The target is a STAS domain-containing protein from unclassified Actinomycetospora.

Target sequence, possibly a single domain: MTAPGDSAPSETSDGLRVTRSWESDRLVLVLRGDLDMDTLAIAQQEVTAAEGQAPPVLVLDLSQLAFVDSSGVRLVLLAQQEADDTSRRFAVRLGHGSTRRLFDMLGITARLEVLDDGEVSSP

Starting minibinder sequence: SPLSREIRRTLYQLIRDFLREFGIPPEEFIRRADEYIEANGGEVTPAIASEVIPMLREYVRRAQQ

Backbone model:
């Protein structure tokens, strides 16, 4: 049972759901389920659509994923490149679990704007 | 080390998946990545992985031209 609200959930292939919502001036995509080779195309499609809205800030929230592999890293790297190419801001939420560990292992967390927790650590 | 092996496995999975998406055979780039790793001590650290990733992106760009 899902609550309708200020987001437009996208029903996608088995194992991945992407919801879109605004948090102030940030367009946030929350990914839930499994992000892998089988679901990457759906995730990329949703990111591309969000990029087409030219939000001042695009946020990929990966903290709710049950599973992520290198497909998630690829998605983020491409989104960062698009943001750089269009002079827009891109950030991620990684959480504190396996998604964060994956990104830390590849040394890319320090190259990204990470909005983890946010609730108490805002600048 | 166990951590170095895990990072290597994860990095090479990323390399293979990225190249497969673009229809590019992975063998030449994997040889380049192996050479880079050996030239830098043979251990795959997060720092080394973070250097290989831009090399991969450039390799794909050139293959698409």
């Amino acid at each position: 049972m899902t609550a309708p609200g200020d987001s437009a959930p996208s029903e996608t292939s088995d194992g991945l759901r992407v919801t879109r919502s605004w948090e102030s001036d940030r367009l946030v995509l929350v990914l839930r389920g499994d992000l892998d080779m089988d679901t990457l195309a759906i995730a990329q499609q949703e990111v591309t659509a969000a990029e087409g809205q030219a939000p001042p800030v695009l946020v990929l929230d990966l903290s709710q994923l049950a599973f992520v592999d290198s497909s998630g890293v690829r998605l983020v790297l491409l989104a960062q490149q698009e943001a750089d190419d269009t002079s827009r801001r891109f950030a991620v939420r990684l959480g504190h679990g396996s998604t964060r560990r994956l990104f830390d292992m590849l040394g890319i967390t320090a190259r990204l704007e990470v909005l983890d927790d946010g609730e108490v650590s805002s600048p | 080390s166990p951590l170095s092996r895990e990072i290597r496995r994860t990095l090479y999975q990323l390399i293979r998946d990225f190249l497969r998406e673009f229809g590019i055979p992975p063998e030449e780039f994997i040889r380049r990545a192996d050479e880079y790793i050996e030239a830098n001590g043979g251990e795959v650290t997060p720092a080394i992985a973070s250097e290989v990733i831009p090399m991969l992106r450039e390799y794909v760009r050139r293959a698409q031209q």

All structures and binding outcomes described here are computational predictions, and none comes from an experiment.

## Design 1

Changing the binder's glutamate 6 to glutamine, leucine 14 to alanine and glutamate 51 to serine gives a far poorer predicted binder than the starting design. Originally, Leu14 rests against target Ser70, Val73 and Arg74, while Glu6 and Glu51 form salt bridges with target Arg101 and Arg111, respectively. The variant has no reliable pose, plausibly because nonpolar bulk and complementary charges are removed together.

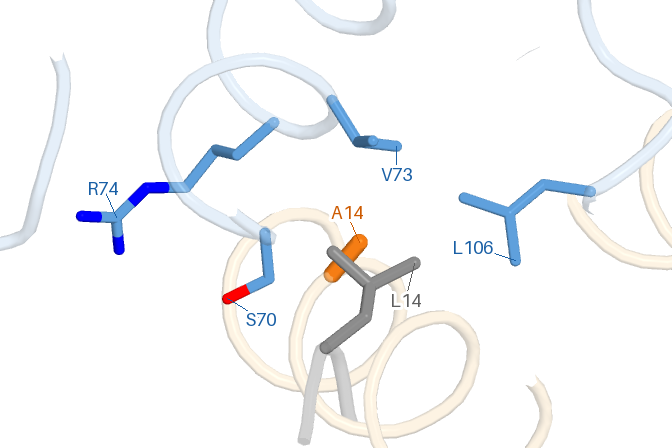
Binder leucine 14 (old side chain, gray) to alanine (new, orange), with target Ser70, Val73, Arg74 and Leu106 in blue. In every panel, a dashed line is a polar contact in that particular model; only those that persist from model to model count as bonds in the text.

## Design 2

With leucine 11 to isoleucine, leucine 14 to asparagine and alanine 49 to leucine, the binder ranks far lower. In the starting design, Leu11 grazes target Leu106 and Ala49 sits against it. The variant cannot be placed with confidence. A polar amide may suit the Leu14 site poorly, or leucine may crowd position 49.

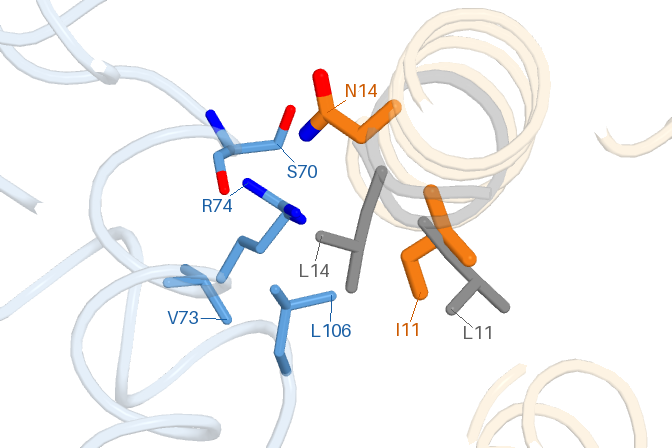
Binder leucine 14 to asparagine and leucine 11 to isoleucine, overlaid on the earlier pose, with target Ser70, Val73, Arg74 and Leu106.

## Design 3

The combination of glutamate 6 to valine, phenylalanine 18 to arginine and arginine 57 to glutamine is predicted to be strongly deleterious. Binder Phe18 originally lies against target Arg74 and Leu78, so arginine there could bring like charges together. No dependable pose emerges, and the other replacements may also contribute.

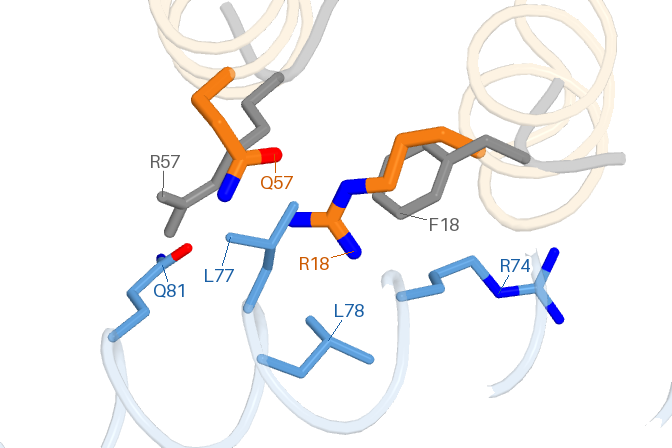
Binder phenylalanine 18 to arginine and arginine 57 to glutamine, with target Arg74, Leu77, Leu78 and Gln81.

## Design 4

Glutamate 6 to aspartate comes out behind in the prediction. Binder Glu6 pairs with target Arg101 and leans on target Met105, whereas Asp6 holds no stable contact. Because the charge is unchanged, shorter reach is the likely cause.

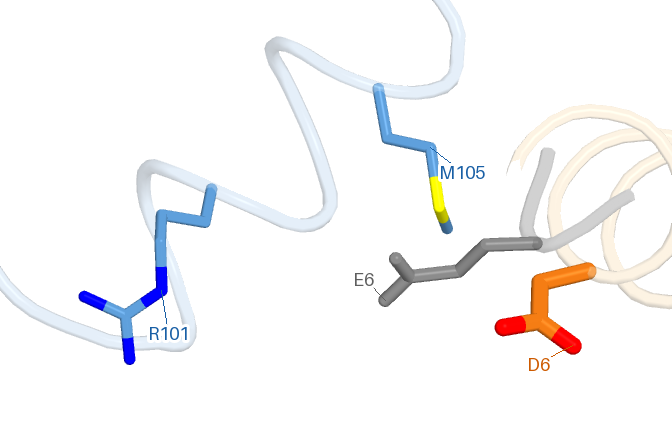
Binder glutamate 6 to aspartate, with target Arg101 and Met105.

## Design 5

For isoleucine 7 to methionine, leucine 11 to isoleucine and arginine 20 to tyrosine, the predicted effect is strongly negative. Beforehand, binder Ile7 meets target Met105, binder Leu11 brushes target Leu106, and binder Arg20 has no consistent partner. Reshaping the two nonpolar side chains may spoil their fit, but the variant's placement is too uncertain to tell.

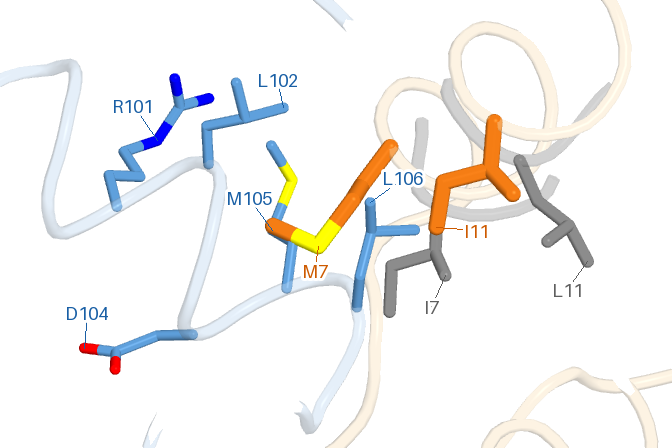
Binder isoleucine 7 to methionine and leucine 11 to isoleucine, overlaid on the earlier pose, with target Leu102, Met105 and Leu106.

## Design 6

Threonine 10 to valine is predicted to be neutral and is not carried forward. Binder Thr10 contacts target Leu106, and valine adds target Met105. Exchanging a hydroxyl for a methyl group suits these nonpolar neighbours, yet brings no clear advantage here.

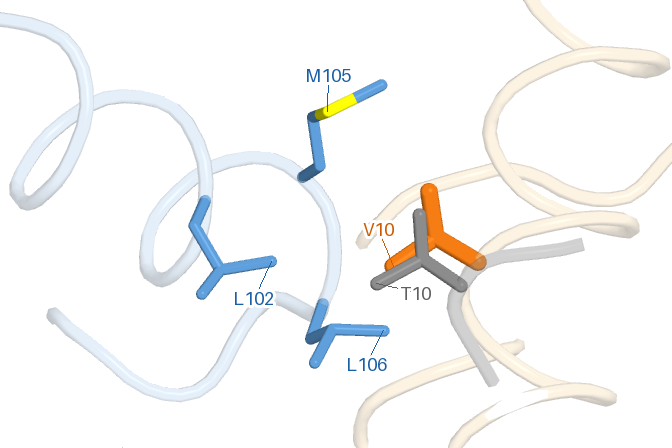
Binder threonine 10 to valine, with target Leu102, Met105 and Leu106.

## Design 7

The binder with isoleucine 7 to phenylalanine ranks far lower, leaving the starting design as the current lead. Its original Ile7 nestles against target Met105, but with phenylalanine no trustworthy pose is found. Both side chains are hydrophobic, which suggests that size and shape matter at this position.

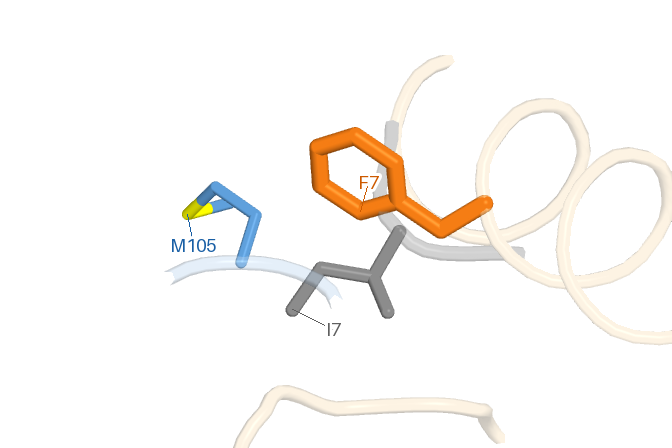
Binder isoleucine 7 to phenylalanine, with target Met105.

## Design 8

Arginine 57 to methionine gives a far better predicted binder, which becomes the current lead. Arg57, on the binder's third helix, only skims target Leu77 and Gln81, whereas methionine settles against both. A flexible, uncharged side chain probably covers the target leucine more readily than one whose charged tip favors water.

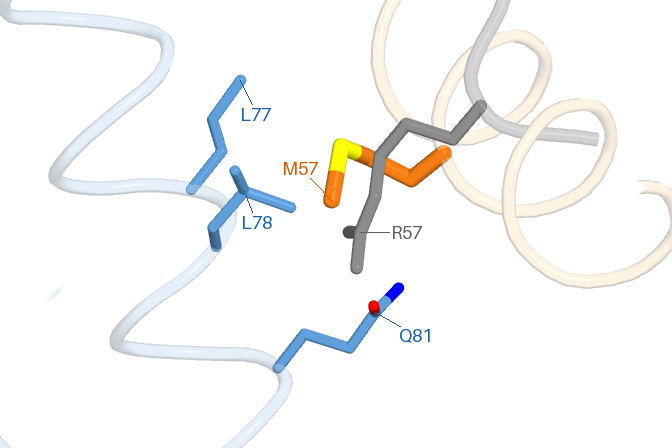
Binder arginine 57 to methionine, with target Leu77, Leu78 and Gln81.

## Design 9

Phenylalanine 18 to tryptophan, proline 46 to leucine and isoleucine 53 to leucine together fall far behind the current lead in the prediction. Binder Phe18 spans target Arg74, Leu77 and Leu78, but tryptophan misses Leu78, and binder Leu14 loses target Arg74. Binder Leu46, Leu53 and Leu11 gain target Gly107, Ile108 and Leu106, respectively. These additions may fail to offset a poorer fit around the larger ring, although no replacement is isolated.

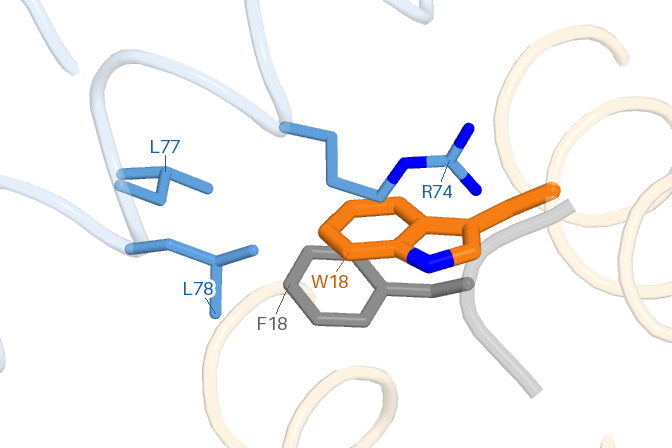
Binder phenylalanine 18 to tryptophan, with target Arg74, Leu77 and Leu78.

## Design 10

Combining isoleucine 7 to phenylalanine, phenylalanine 18 to histidine and isoleucine 53 to threonine has a large negative predicted effect. In the current lead, Phe18 and Ile53 both cover target Leu77, a role that more polar residues probably fill poorly. The variant has no convincing pose, though phenylalanine at binder position 7 is enough to cause that in design 7.

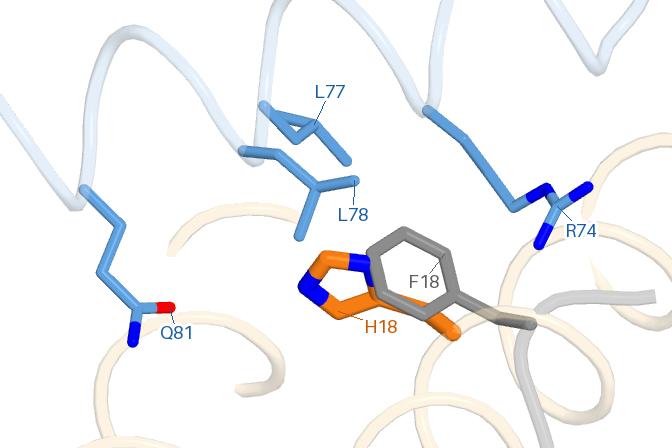
Binder phenylalanine 18 to histidine, with target Arg74, Leu77, Leu78 and Gln81.

## Design 11

Glutamine 13 to lysine ranks about level with the current lead and is not kept. Binder Gln13 lightly touches target Ser70, and lysine adds an equally faint contact with target Asp69. The opposite charges form no salt bridge, consistent with a peripheral position.

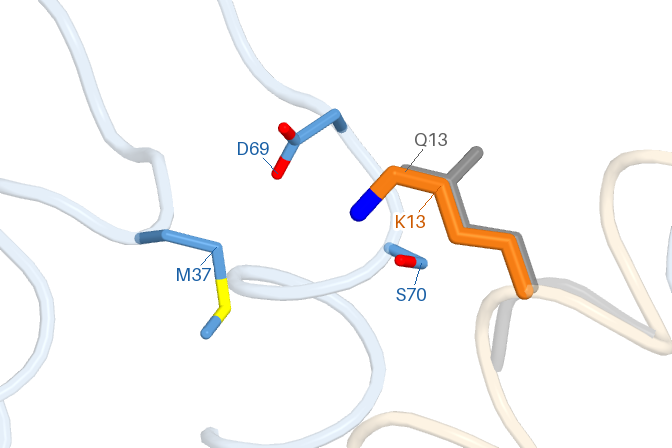
Binder glutamine 13 to lysine, with target Met37, Asp69 and Ser70.

## Design 12

With threonine 10 to valine, proline 54 to alanine and glutamine 64 to arginine, the design comes out ahead in the prediction, and all three replacements join Met57 in the current lead. Binder position 10 keeps its contacts with target Met105 and Leu106, position 54 still grazes target Arg111, and position 64 remains without a steady partner. Binder Ser50 gains a hydrogen bond to target Arg111. Removing proline might regularize the third helix and favor that bond, but no single replacement can be credited, and valine alone is neutral in design 6.

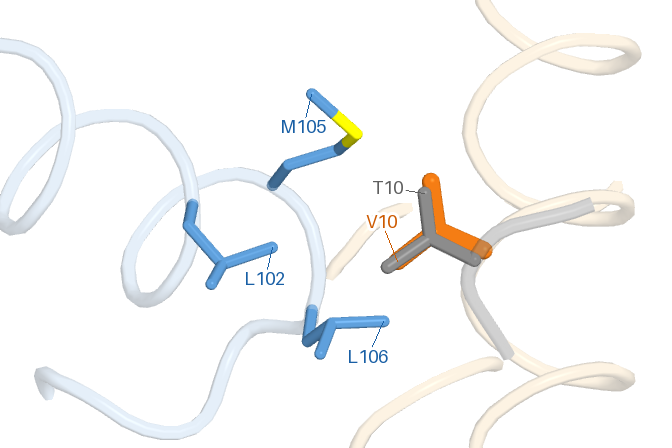
Binder threonine 10 to valine, with target Leu102, Met105 and Leu106.

## Design 13

Alanine 49 to leucine is predicted to be strongly deleterious. The methyl group of binder Ala49 fits against target Leu106, while the leucine variant cannot be positioned reliably. The third helix probably approaches the target too closely here to accept a larger side chain.

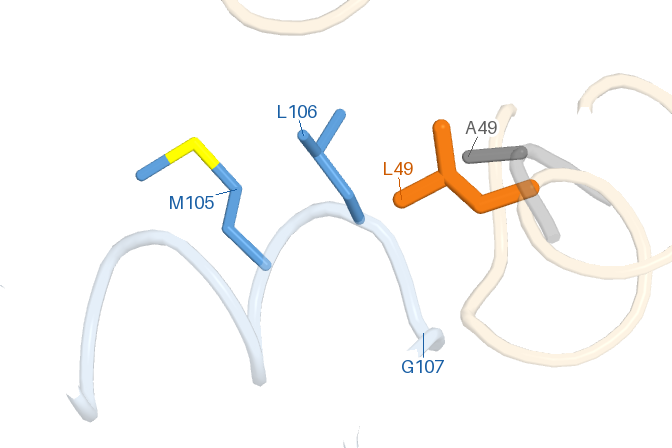
Binder alanine 49 to leucine, overlaid on the earlier pose, with target Met105, Leu106 and Gly107.

## Design 14

Leucine 11 to valine, glutamate 21 to tyrosine and alanine 49 to glutamine yield a far poorer predicted binder. Binder Val11 and Gln49 both contact target Leu106, and the glutamine hydrogen-bonds to the backbone of target Met105. However, binder position 21 trades a salt bridge with target Arg74 for contact with target Leu78. Binder Glu6 and Pro46 also lose target Met105, and binder Ser50 loses its backbone hydrogen bond to target Leu106 while gaining one to target Arg111. Extra bulk at position 49 could explain this rearrangement.

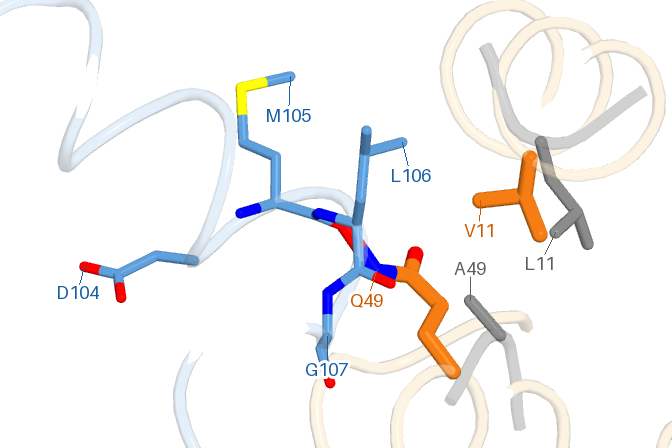
Binder alanine 49 to glutamine and leucine 11 to valine, with target Asp104, Met105, Leu106 and Gly107.

## Design 15

A design carrying phenylalanine 18 to arginine, isoleucine 53 to valine and arginine 61 to leucine ranks far lower. In the current lead, Phe18 and Ile53 together cover target Arg74, Leu77, Leu78, Leu106 and Ile108, while binder Arg61 scarcely reaches target Gln81. No reliable pose remains, perhaps because this largely nonpolar patch meets a new charge and a shorter side chain.

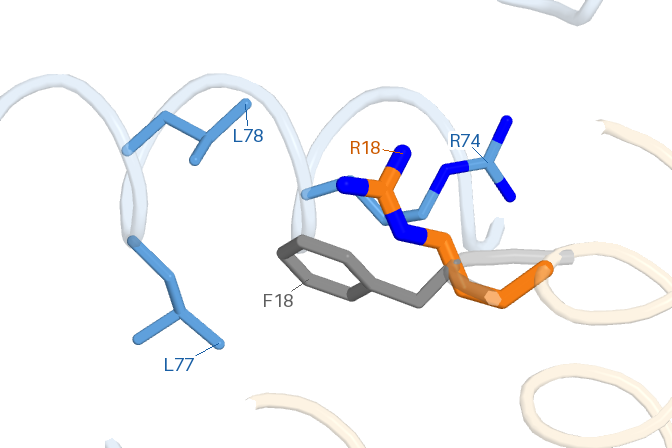
Binder phenylalanine 18 to arginine, with target Arg74, Leu77 and Leu78.

## Design 16

Arginine 20 to phenylalanine leaves the prediction essentially unchanged and is not retained. Binder Arg20 only brushes target Met37, and phenylalanine finds no lasting contact, so this position appears to contribute little.

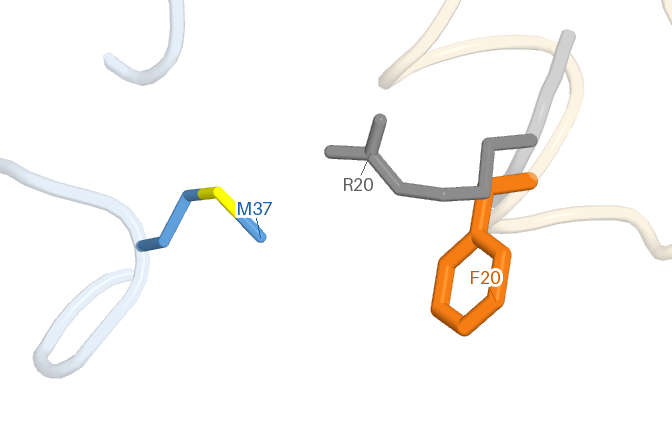
Binder arginine 20 to phenylalanine, with target Met37.

## Design 17

For isoleucine 53 to alanine, the predicted effect is strongly negative. Binder Ile53 bridges target Leu77, Leu106 and Ile108, and alanine maintains none of these contacts. The shortened side chain probably leaves a gap in the hydrophobic centre of the interface.

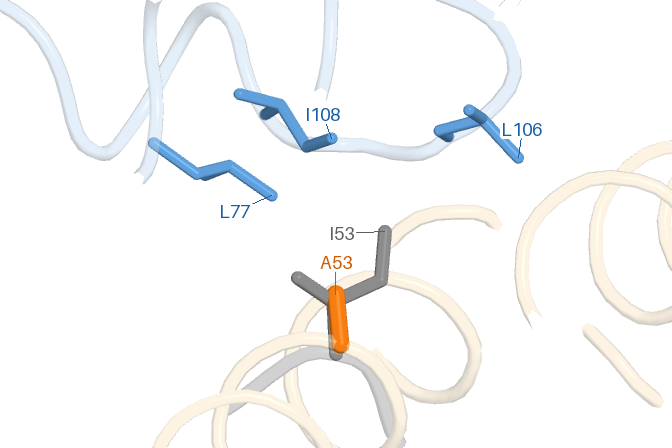
Binder isoleucine 53 to alanine, with target Leu77, Leu106 and Ile108.

## Design 18

Together, arginine 20 to alanine, glutamate 21 to glutamine and arginine 62 to glutamate are predicted to be neutral and are not adopted. At binder position 21, the salt bridge to target Arg74 becomes a hydrogen bond, which may be an adequate substitute. Binder position 20 loses only a marginal contact with target Met37, and position 62 has no stable partner before or after.

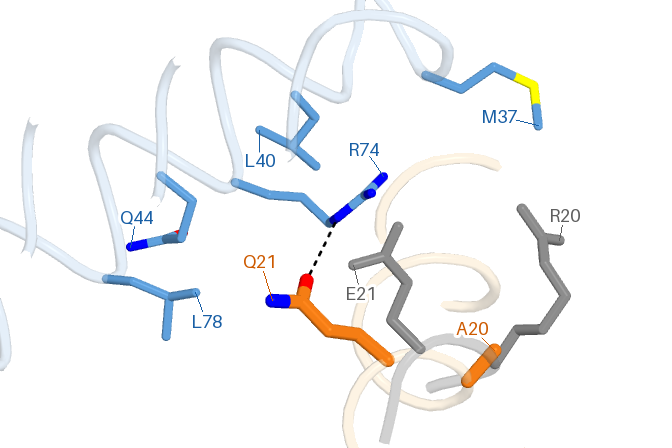
Binder glutamate 21 to glutamine and arginine 20 to alanine, with target Met37, Leu40, Arg74 and Leu78.

## Final design and target preferences

Design 12 is the best overall and ranks far higher than the start. It carries threonine 10 to valine, proline 54 to alanine, arginine 57 to methionine and glutamine 64 to arginine, and its interface is predicted with confidence.

Final sequence: SPLSREIRRVLYQLIRDFLREFGIPPEEFIRRADEYIEANGGEVTPAIASEVIAMLMEYVRRARQ

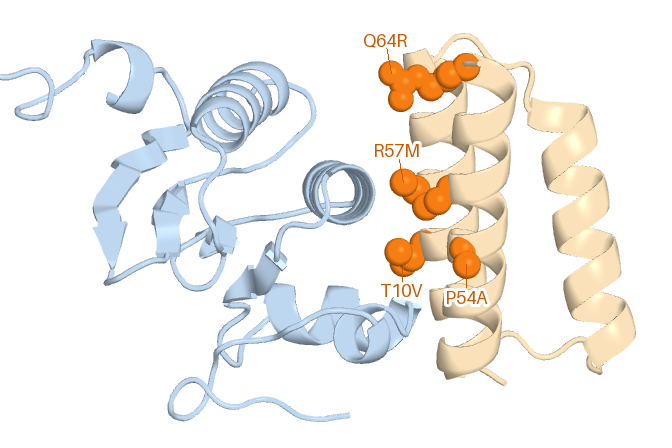
The final complex, with the target pale blue, the binder pale orange and side chains that differ from the start as orange spheres.

The predictions favor closely fitted nonpolar side chains on the binder's first and third helices. Single replacements support methionine at 57 against target Leu77, Leu78 and Gln81, isoleucine at 53 against target Leu77, Leu106 and Ile108, a small alanine at 49 beside target Leu106, and isoleucine at 7 against target Met105. Binder Leu14 and Phe18 also seem worth preserving, though that evidence comes only from combined replacements. Position 10 accepts threonine or valine.

Around this core, binder Asp17 hydrogen-bonds to target Ser70, binder Ser50 to target Leu106 and Arg111, and binder Glu21 and Glu51 pair with target Arg74 and Arg111, respectively. Glutamate is favored over aspartate at binder position 6, although its only steady final contact is target Met105. Binder positions 13, 20 and 62 appear tolerant, and glutamine can serve at 21. The predictions argue against enlarging Ala49, trimming Ile53 to alanine or placing phenylalanine at 7, and, less directly, against polar or charged side chains at 14 and 18.